Mutating a nanobody against a lipocalin-family protein

The target is a lipocalin / cytosolic fatty-acid binding protein family member from Streptomycetaceae, possibly a single domain of it.

Target sequence: MASVVGRYEMTSSDDNYDAYLKAIDVGMIQRNLAGKAKPTEEISENGGRYTLKTLTALKNTEINFVLGEEFDEETFDNRKIRSTVTRDGAKLVHVQKYGENEALIVRTFTDTSMEVTYSAQDVISARTFRRI

Starting nanobody (VHH), numbered sequentially along the chain, as is the target: QVKLEESGGGLVQAGGSLRLSCAASGSLRRFVSVGWFRQAPGKEREFVADINIIFDSTYYADSVKGRFTIYRDNYKNTVYLQMNSLKPEDTAVYYCNALDWLRPREYWGQGTQVTVSS

Backbone model:
Amino acid sequence: MASVVGRYEMTSSDDNYDAYLKAIDVGMIQRNLAGKAKPTEEISENGGRYTLKTLTALKNTEINFVLGEEFDEETFDNRKIRSTVTRDGAKLVHVQKYGENEALIVRTFTDTSMEVTYSAQDVISARTFRRI
Amino acid sequence: QVKLEESGGGLVQAGGSLRLSCAASGSLRRFVSVGWFRQAPGKEREFVADINIIFDSTYYADSVKGRFTIYRDNYKNTVYLQMNSLKPEDTAVYYCNALDWLRPREYWGQGTQVTVSS
Repeated sequence: MASVVGRYEMTSSDDNYDAYLKAIDVGMIQRNLAGKAKPTEEISENGGRYTLKTLTALKNTEINFVLGEEFDEETFDNRKIRSTVTRDGAKLVHVQKYGENEALIVRTFTDTSMEVTYSAQDVISARTFRRI
Repeated sequence: QVKLEESGGGLVQAGGSLRLSCAASGSLRRFVSVGWFRQAPGKEREFVADINIIFDSTYYADSVKGRFTIYRDNYKNTVYLQMNSLKPEDTAVYYCNALDWLRPREYWGQGTQVTVSS
């Protein structure tokens, strides 16, 4: 199985990302900025504790977690939510609780890539990252 | 309510083949992924194979690469695991697993026994 640790640069984004961000109540200004961003994600692990950084020209975010343990997450649009990340085979499964609504980010890893889906309500979007 | 119905398990001699089926009660498009895990007596459940429905990509545990193939039939809403060149160490209960993105949670089948005799 491919390691999740590494750096990943976005190589593609489908046409649904703005709709996904709208489904999680991201405001129009933040959606426009996020849609133009080309994020790099960096994942590291030490002693069972993971750090996932999302790096863009406009804003950087970081989350820290232990697999299977719920944690407080601050989103890129500065909301505080409850989140859990689990490992399922070659995937990291990230569930975000926005009150009554849930969002799901699934990161699937190969030796050369990270394939990501983002979903909320009836919307799903896909992005691909290459391992660098 | 998502229901996963597994079939195709049984007893087979080493070197033989079996095909497992996991039929979903609804469209496969509701899932990010569908896959298989297995559990032998006294061992922890382990990953076998997965197909990502969104990317149409497949993933395998190292122990089964080259021998097992996962694929889907969207018309039948079914995911298959073709298991070739079976070994006694493949003996386990095989569980279908699906990740539903509309209601983010995992669903599990009840399992199907695969027994490989030497």

All structures and binding effects described here are computed predictions, and none has been measured.

Round 1. Is p.Tyr59Ser, in CDR2, predicted to help or hurt binding? Result: It hurts badly, and the starting design remains the incumbent. The binder's Tyr59 rests against target Ala90, Thr108 and Thr110 and hydrogen-bonds to Glu115. Serine only grazes Ala90, Thr108 and Phe109, and binder Leu99 also loses contact with target Leu104. Serine is probably too short to fill the space between this position and the target.

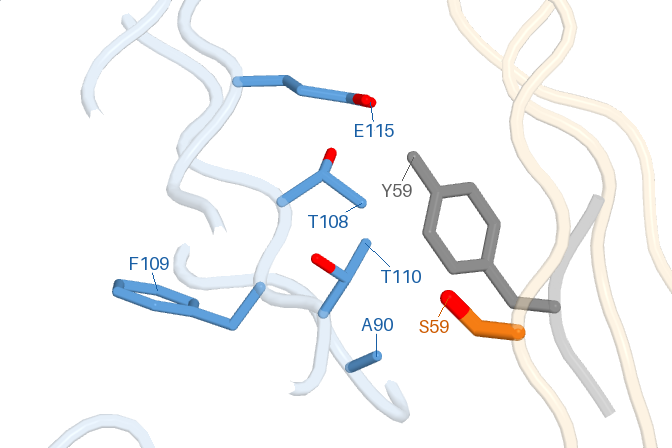
The p.Tyr59Ser mutation near target Ala90, Thr108, Thr110 and Glu115, with the old side chain in gray, the new one in orange and target residues in blue. Here and below, any dashes link polar atoms that lie close in one sampled model; the text follows the consensus of the predictions, so the two can differ.

Round 2. Does p.Pro104Val, in CDR3, leave the predicted affinity intact? Result: No, it increases, and this variant becomes the incumbent. The binder's proline lies against target Leu104 alone, whereas valine also reaches Val95 and Glu102. A branched hydrocarbon side chain plausibly covers this largely nonpolar stretch of strand better than the proline ring does.

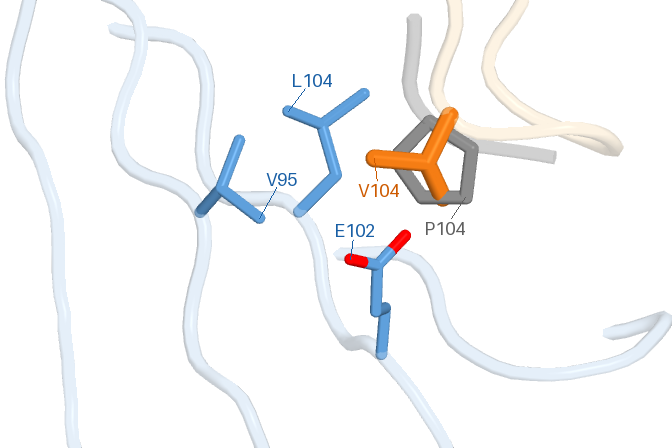
The p.Pro104Val mutation with target Val95, Glu102 and Leu104.

Round 3. In what direction, if any, does p.Ile54Leu in CDR2 move predicted binding? Result: Downward, so the incumbent stays. Binder Ile54 sits against target Thr117 and Ile124, while leucine merely brushes Thr117 and Ala126. The two side chains are equally large and similarly hydrophobic, which points to shape: isoleucine branches nearer the backbone and seems to put its bulk where these strands can meet it.

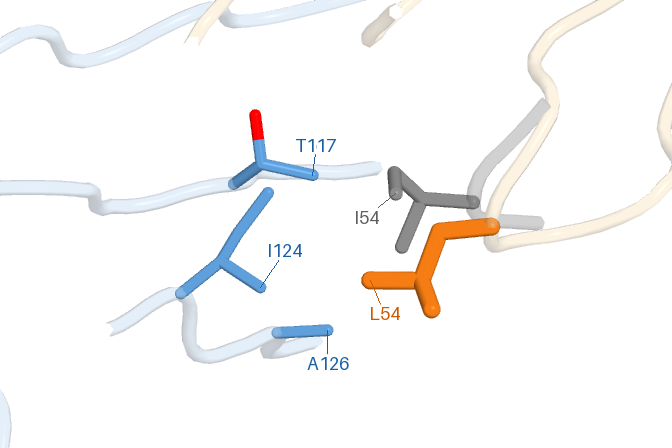
The p.Ile54Leu mutation with target Thr117, Ile124 and Ala126.

Round 4. Which bin does the prediction give p.Phe55Leu in CDR2: stronger binder, weaker binder or no change? Result: Much weaker binder, and the mutation is dropped. The binder's Phe55 spreads across target Glu115, Val116, Thr117 and Ala126, of which leucine keeps only Glu115 and Ala126. Binder Asn52 also loses its hydrogen bond to target Thr108, and binder Val104 leaves target Glu102. A broad, flat ring likely covers this strand surface in a way that a smaller aliphatic group cannot.

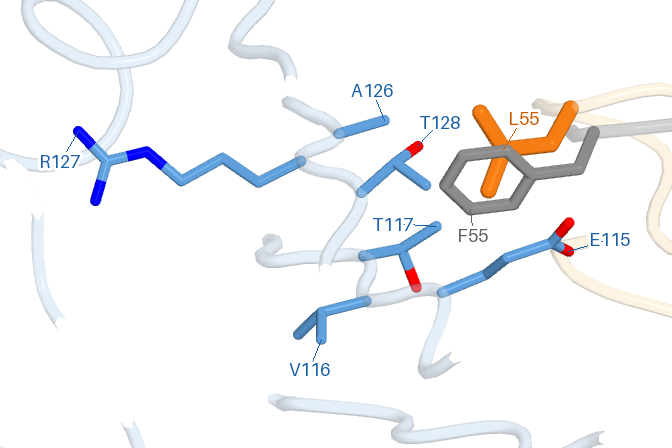
The p.Phe55Leu mutation beside target Glu115, Val116, Thr117 and Ala126.

Round 5. Is p.Asp100Ile, in CDR3, expected to help or hurt? Result: It hurts severely, and the incumbent holds. Binder Asp100 makes only glancing contact with target Leu104, yet with isoleucine the complex cannot be modelled with confidence. The contacts do not explain this, though the aspartate may help hold CDR3 in shape.

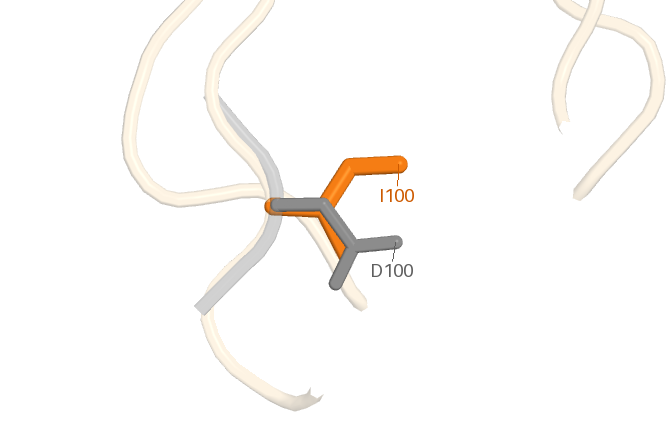
The p.Asp100Ile mutation, with no target residue near enough to be drawn.

Round 6. Does the modelled affinity come through p.Tyr59Arg in CDR2 intact? Result: No, it drops steeply, and the incumbent is unchanged. With arginine replacing the tyrosine that lies on target Ala90, Thr108 and Thr110, no reliable binding arrangement emerges. Although a positive charge might seem a good match for target Glu115, target Lys91 is also nearby. Repulsion or excess length could be responsible, but there are no trustworthy contacts to tell us.

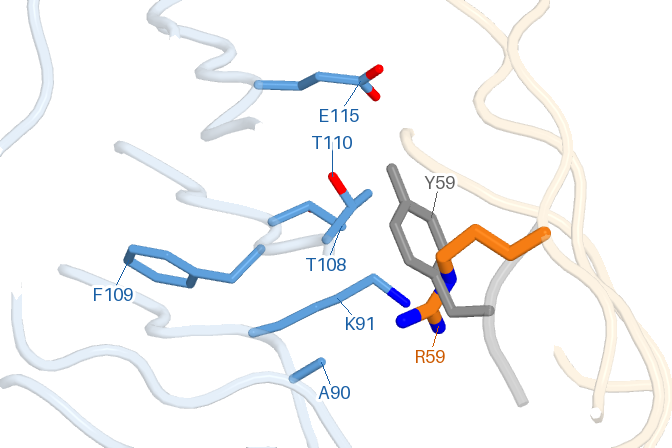
The p.Tyr59Arg mutation with target Ala90, Lys91, Thr108, Thr110 and Glu115.

Round 7. Which way, if at all, does p.Ile54Met in CDR2 shift predicted binding? Result: Downward, and the binder keeps Ile54. Methionine preserves the contacts with target Thr117 and Ile124 and adds Ala126, so contacts alone do not account for the decline. Taken with round 3, it suggests that the site prefers isoleucine's compact, less flexible shape to other hydrophobic side chains of similar size.

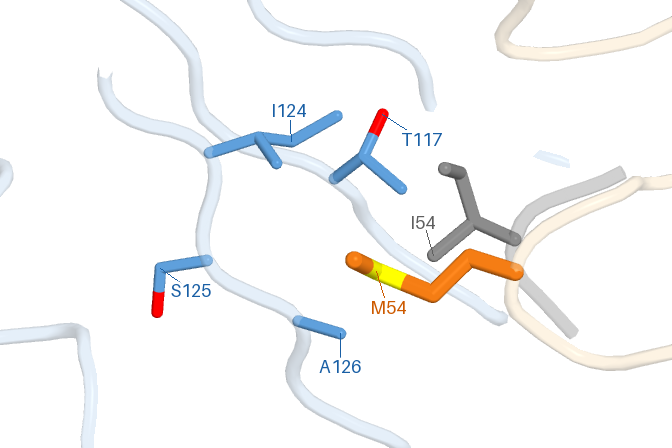
The p.Ile54Met mutation with target Thr117, Ile124 and Ala126.

Round 8. Does p.Arg103Tyr, in CDR3, sort as a predicted stronger binder, a weaker binder or no change? Result: Weaker binder, so the incumbent stands. Binder Arg103 only just reaches target Glu102, and tyrosine finds no lasting contact with the target. Even a loosely placed arginine may be attracted to that glutamate, a benefit the neutral ring would give up.

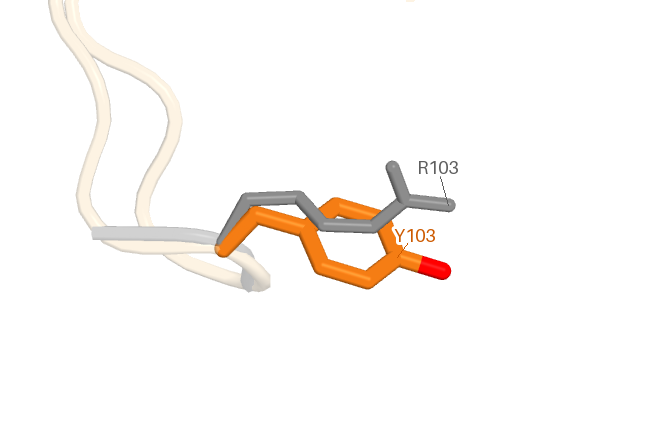
The p.Arg103Tyr mutation, where no target residue lies close enough to appear.

Round 9. Does p.Glu106Ile, in CDR3, help or hurt predicted binding? Result: It helps, and the new incumbent carries p.Pro104Val/p.Glu106Ile. Binder Glu106 places a negative charge close to target Asp88, which is also negative. Isoleucine hardly touches Asp88, but binder Asn97 now hydrogen-bonds to that residue and framework Phe37 gains contact with target Gly89. The benefit probably comes mostly from removing repulsion, which lets neighboring residues settle against the target.

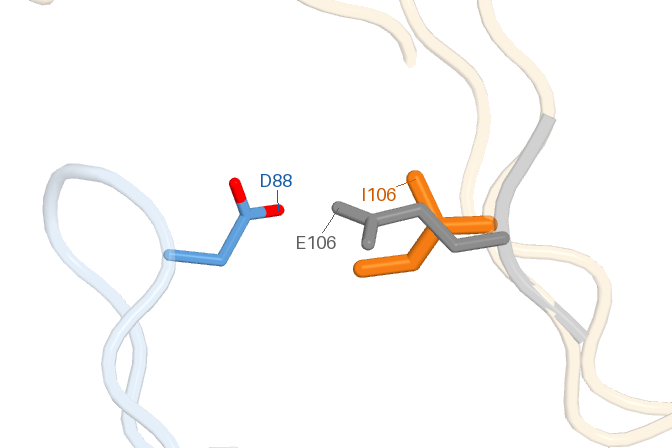
The p.Glu106Ile mutation next to target Asp88.

Round 10. Is the computed affinity left intact by p.Ser57Tyr in CDR2? Result: No, it falls sharply, and the mutation is discarded. Binder Ser57 hydrogen-bonds to target Glu115, and the tyrosine variant yields no dependable model of the complex. Tyrosine has a hydroxyl too, but carries it at the far end of a bulky ring, probably too far out for a spot that serine fits.

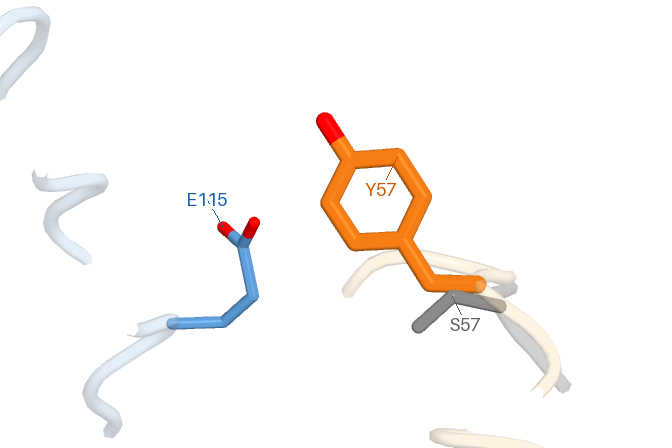
The p.Ser57Tyr mutation next to target Glu115.

Round 11. In what direction, if any, is p.Phe55Ile in CDR2 expected to move binding? Result: Far downward, leaving the incumbent in place. In this incumbent, binder Phe55 covers target Glu115, Val116, Thr117, Ala126, Arg127 and Thr128. Isoleucine retains Glu115, Thr117 and Ala126 but misses the rest. As with leucine, being hydrophobic appears insufficient without the ring's breadth.

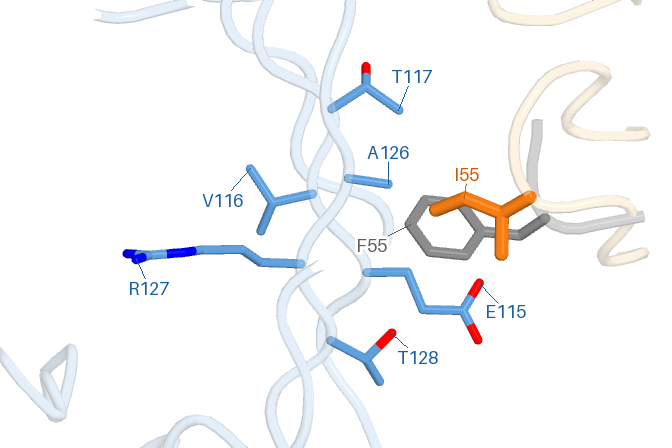
The p.Phe55Ile mutation with target Glu115 to Thr117 and Ala126 to Thr128.

Round 12. Where does the prediction put p.Val104Tyr in CDR3: stronger binder, weaker binder or no change? Result: Much weaker binder, so valine stays. Binder Val104 nestles against target Val95 and Leu104. Tyrosine keeps Leu104, reaches Glu102 and hydrogen-bonds to the backbone of Gln121, but gives up Val95. Elsewhere, binder Leu99 gains target Lys91 while binder Leu102 loses target Asp122. The large ring seems to unsettle CDR3 at a cost that the new hydrogen bond does not repay.

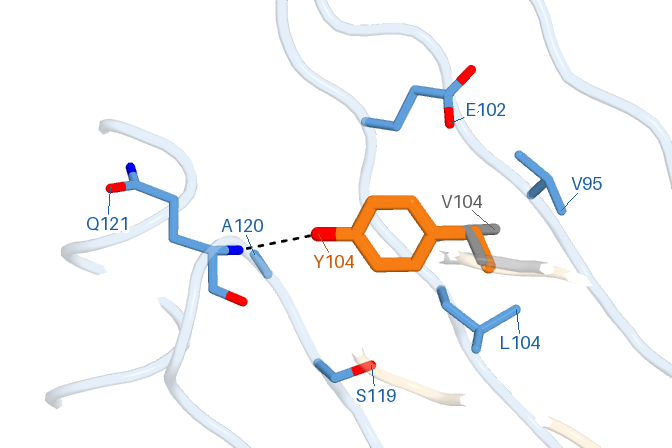
The p.Val104Tyr mutation with target Val95, Glu102, Leu104 and Gln121.

Round 13. Is p.Phe55Arg, in CDR2, predicted to help or hurt? Result: It hurts greatly, and the incumbent is retained. The binder's phenylalanine spans the target strands bearing Glu115 and Ala126, whereas the arginine variant cannot be placed on the target with confidence. A flexible, charged side chain is presumably a poor substitute for the ring, even with Glu115 available as a partner.

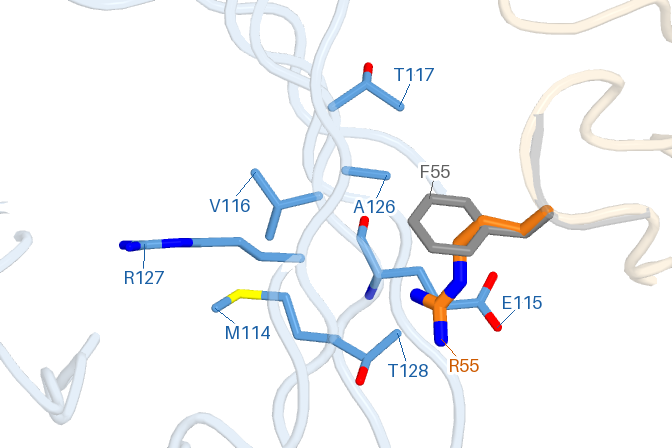
The p.Phe55Arg variant laid onto the earlier design's pose, with target Glu115 to Thr117 and Ala126 to Thr128.

Round 14. Does p.Val32Ser, in CDR1, leave predicted affinity intact? Result: No, it drops a long way, and the binder keeps Val32. That valine makes a hydrophobic contact with target Val106. Serine only skims Val106 and Thr117, and binder Tyr59 loses contact with target Ala90. A smaller, polar side chain likely leaves this nonpolar spot poorly covered.

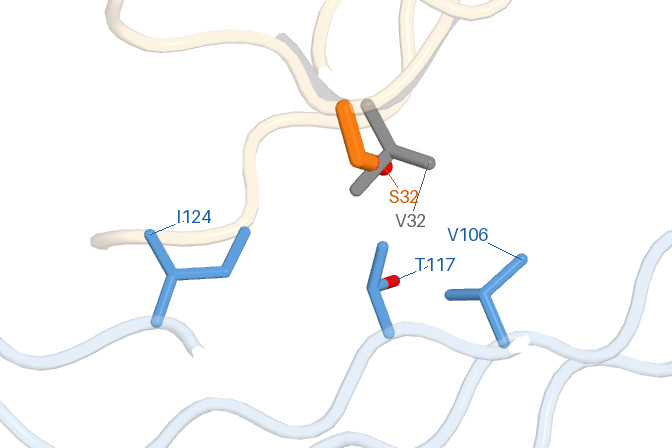
The p.Val32Ser mutation with target Val106, Thr117 and Ile124.

Round 15. Which way, if any, does p.Tyr59Gln in CDR2 move predicted binding? Result: Upward, and this variant takes over as the incumbent. The binder's glutamine keeps contact with target Ala90 and Thr110 but gives up Thr108 and the hydrogen bond to Glu115. Those losses do not explain the gain, but they indicate that neither the ring nor that bond is essential. Set beside serine and arginine, glutamine may offer enough reach without bringing a charge.

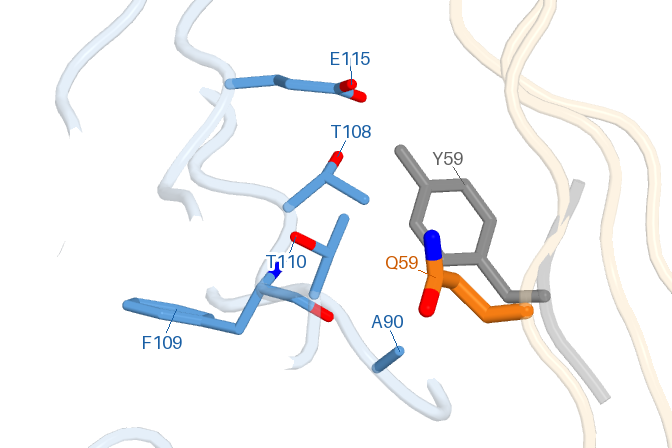
The p.Tyr59Gln mutation with target Ala90, Thr108, Thr110 and Glu115.

The best design overall carries p.Tyr59Gln/p.Pro104Val/p.Glu106Ile. It is predicted to bind far better than the starting nanobody, and its interface is modelled with confidence.

Final sequence: QVKLEESGGGLVQAGGSLRLSCAASGSLRRFVSVGWFRQAPGKEREFVADINIIFDSTQYADSVKGRFTIYRDNYKNTVYLQMNSLKPEDTAVYYCNALDWLRVRIYWGQGTQVTVSS

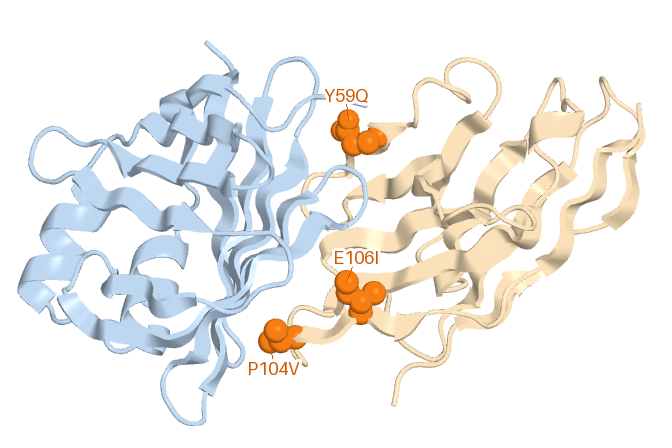
The whole final complex, with the target in pale blue, the binder in pale orange and the side chains that differ from the start as orange spheres.

What does this target want from a binder? The predictions favor closely fitted hydrophobic side chains across its strands. On the binder, that means an aromatic Phe55 over the target strands bearing Glu115 and Ala126, a branched Ile54 against target Thr117 and Ile124, Val32 against target Val106, and a compact Val104 against target Val95 and Leu104. Around these, they favor a small hydrogen-bonding Ser57 facing target Glu115, a neutral, medium-length Gln59 by target Ala90 and Thr110, and an uncharged residue such as Ile106 beside target Asp88.

The final model also has a salt bridge from binder Asp50 to target Lys91, and contacts from framework Phe37 and Phe47 and CDR3 Leu99, Trp101 and Leu102. These residues were never mutated, so their individual importance is untested.

The predictions argue against a negative charge near target Asp88, tyrosine at binder position 57 or 104, serine at 32 or 59, and arginine at 55 or 59. They also discourage assuming that hydrophobic residues are interchangeable at 54 and 55, or that binder Asp100 and Arg103 are free to change because they scarcely touch the target.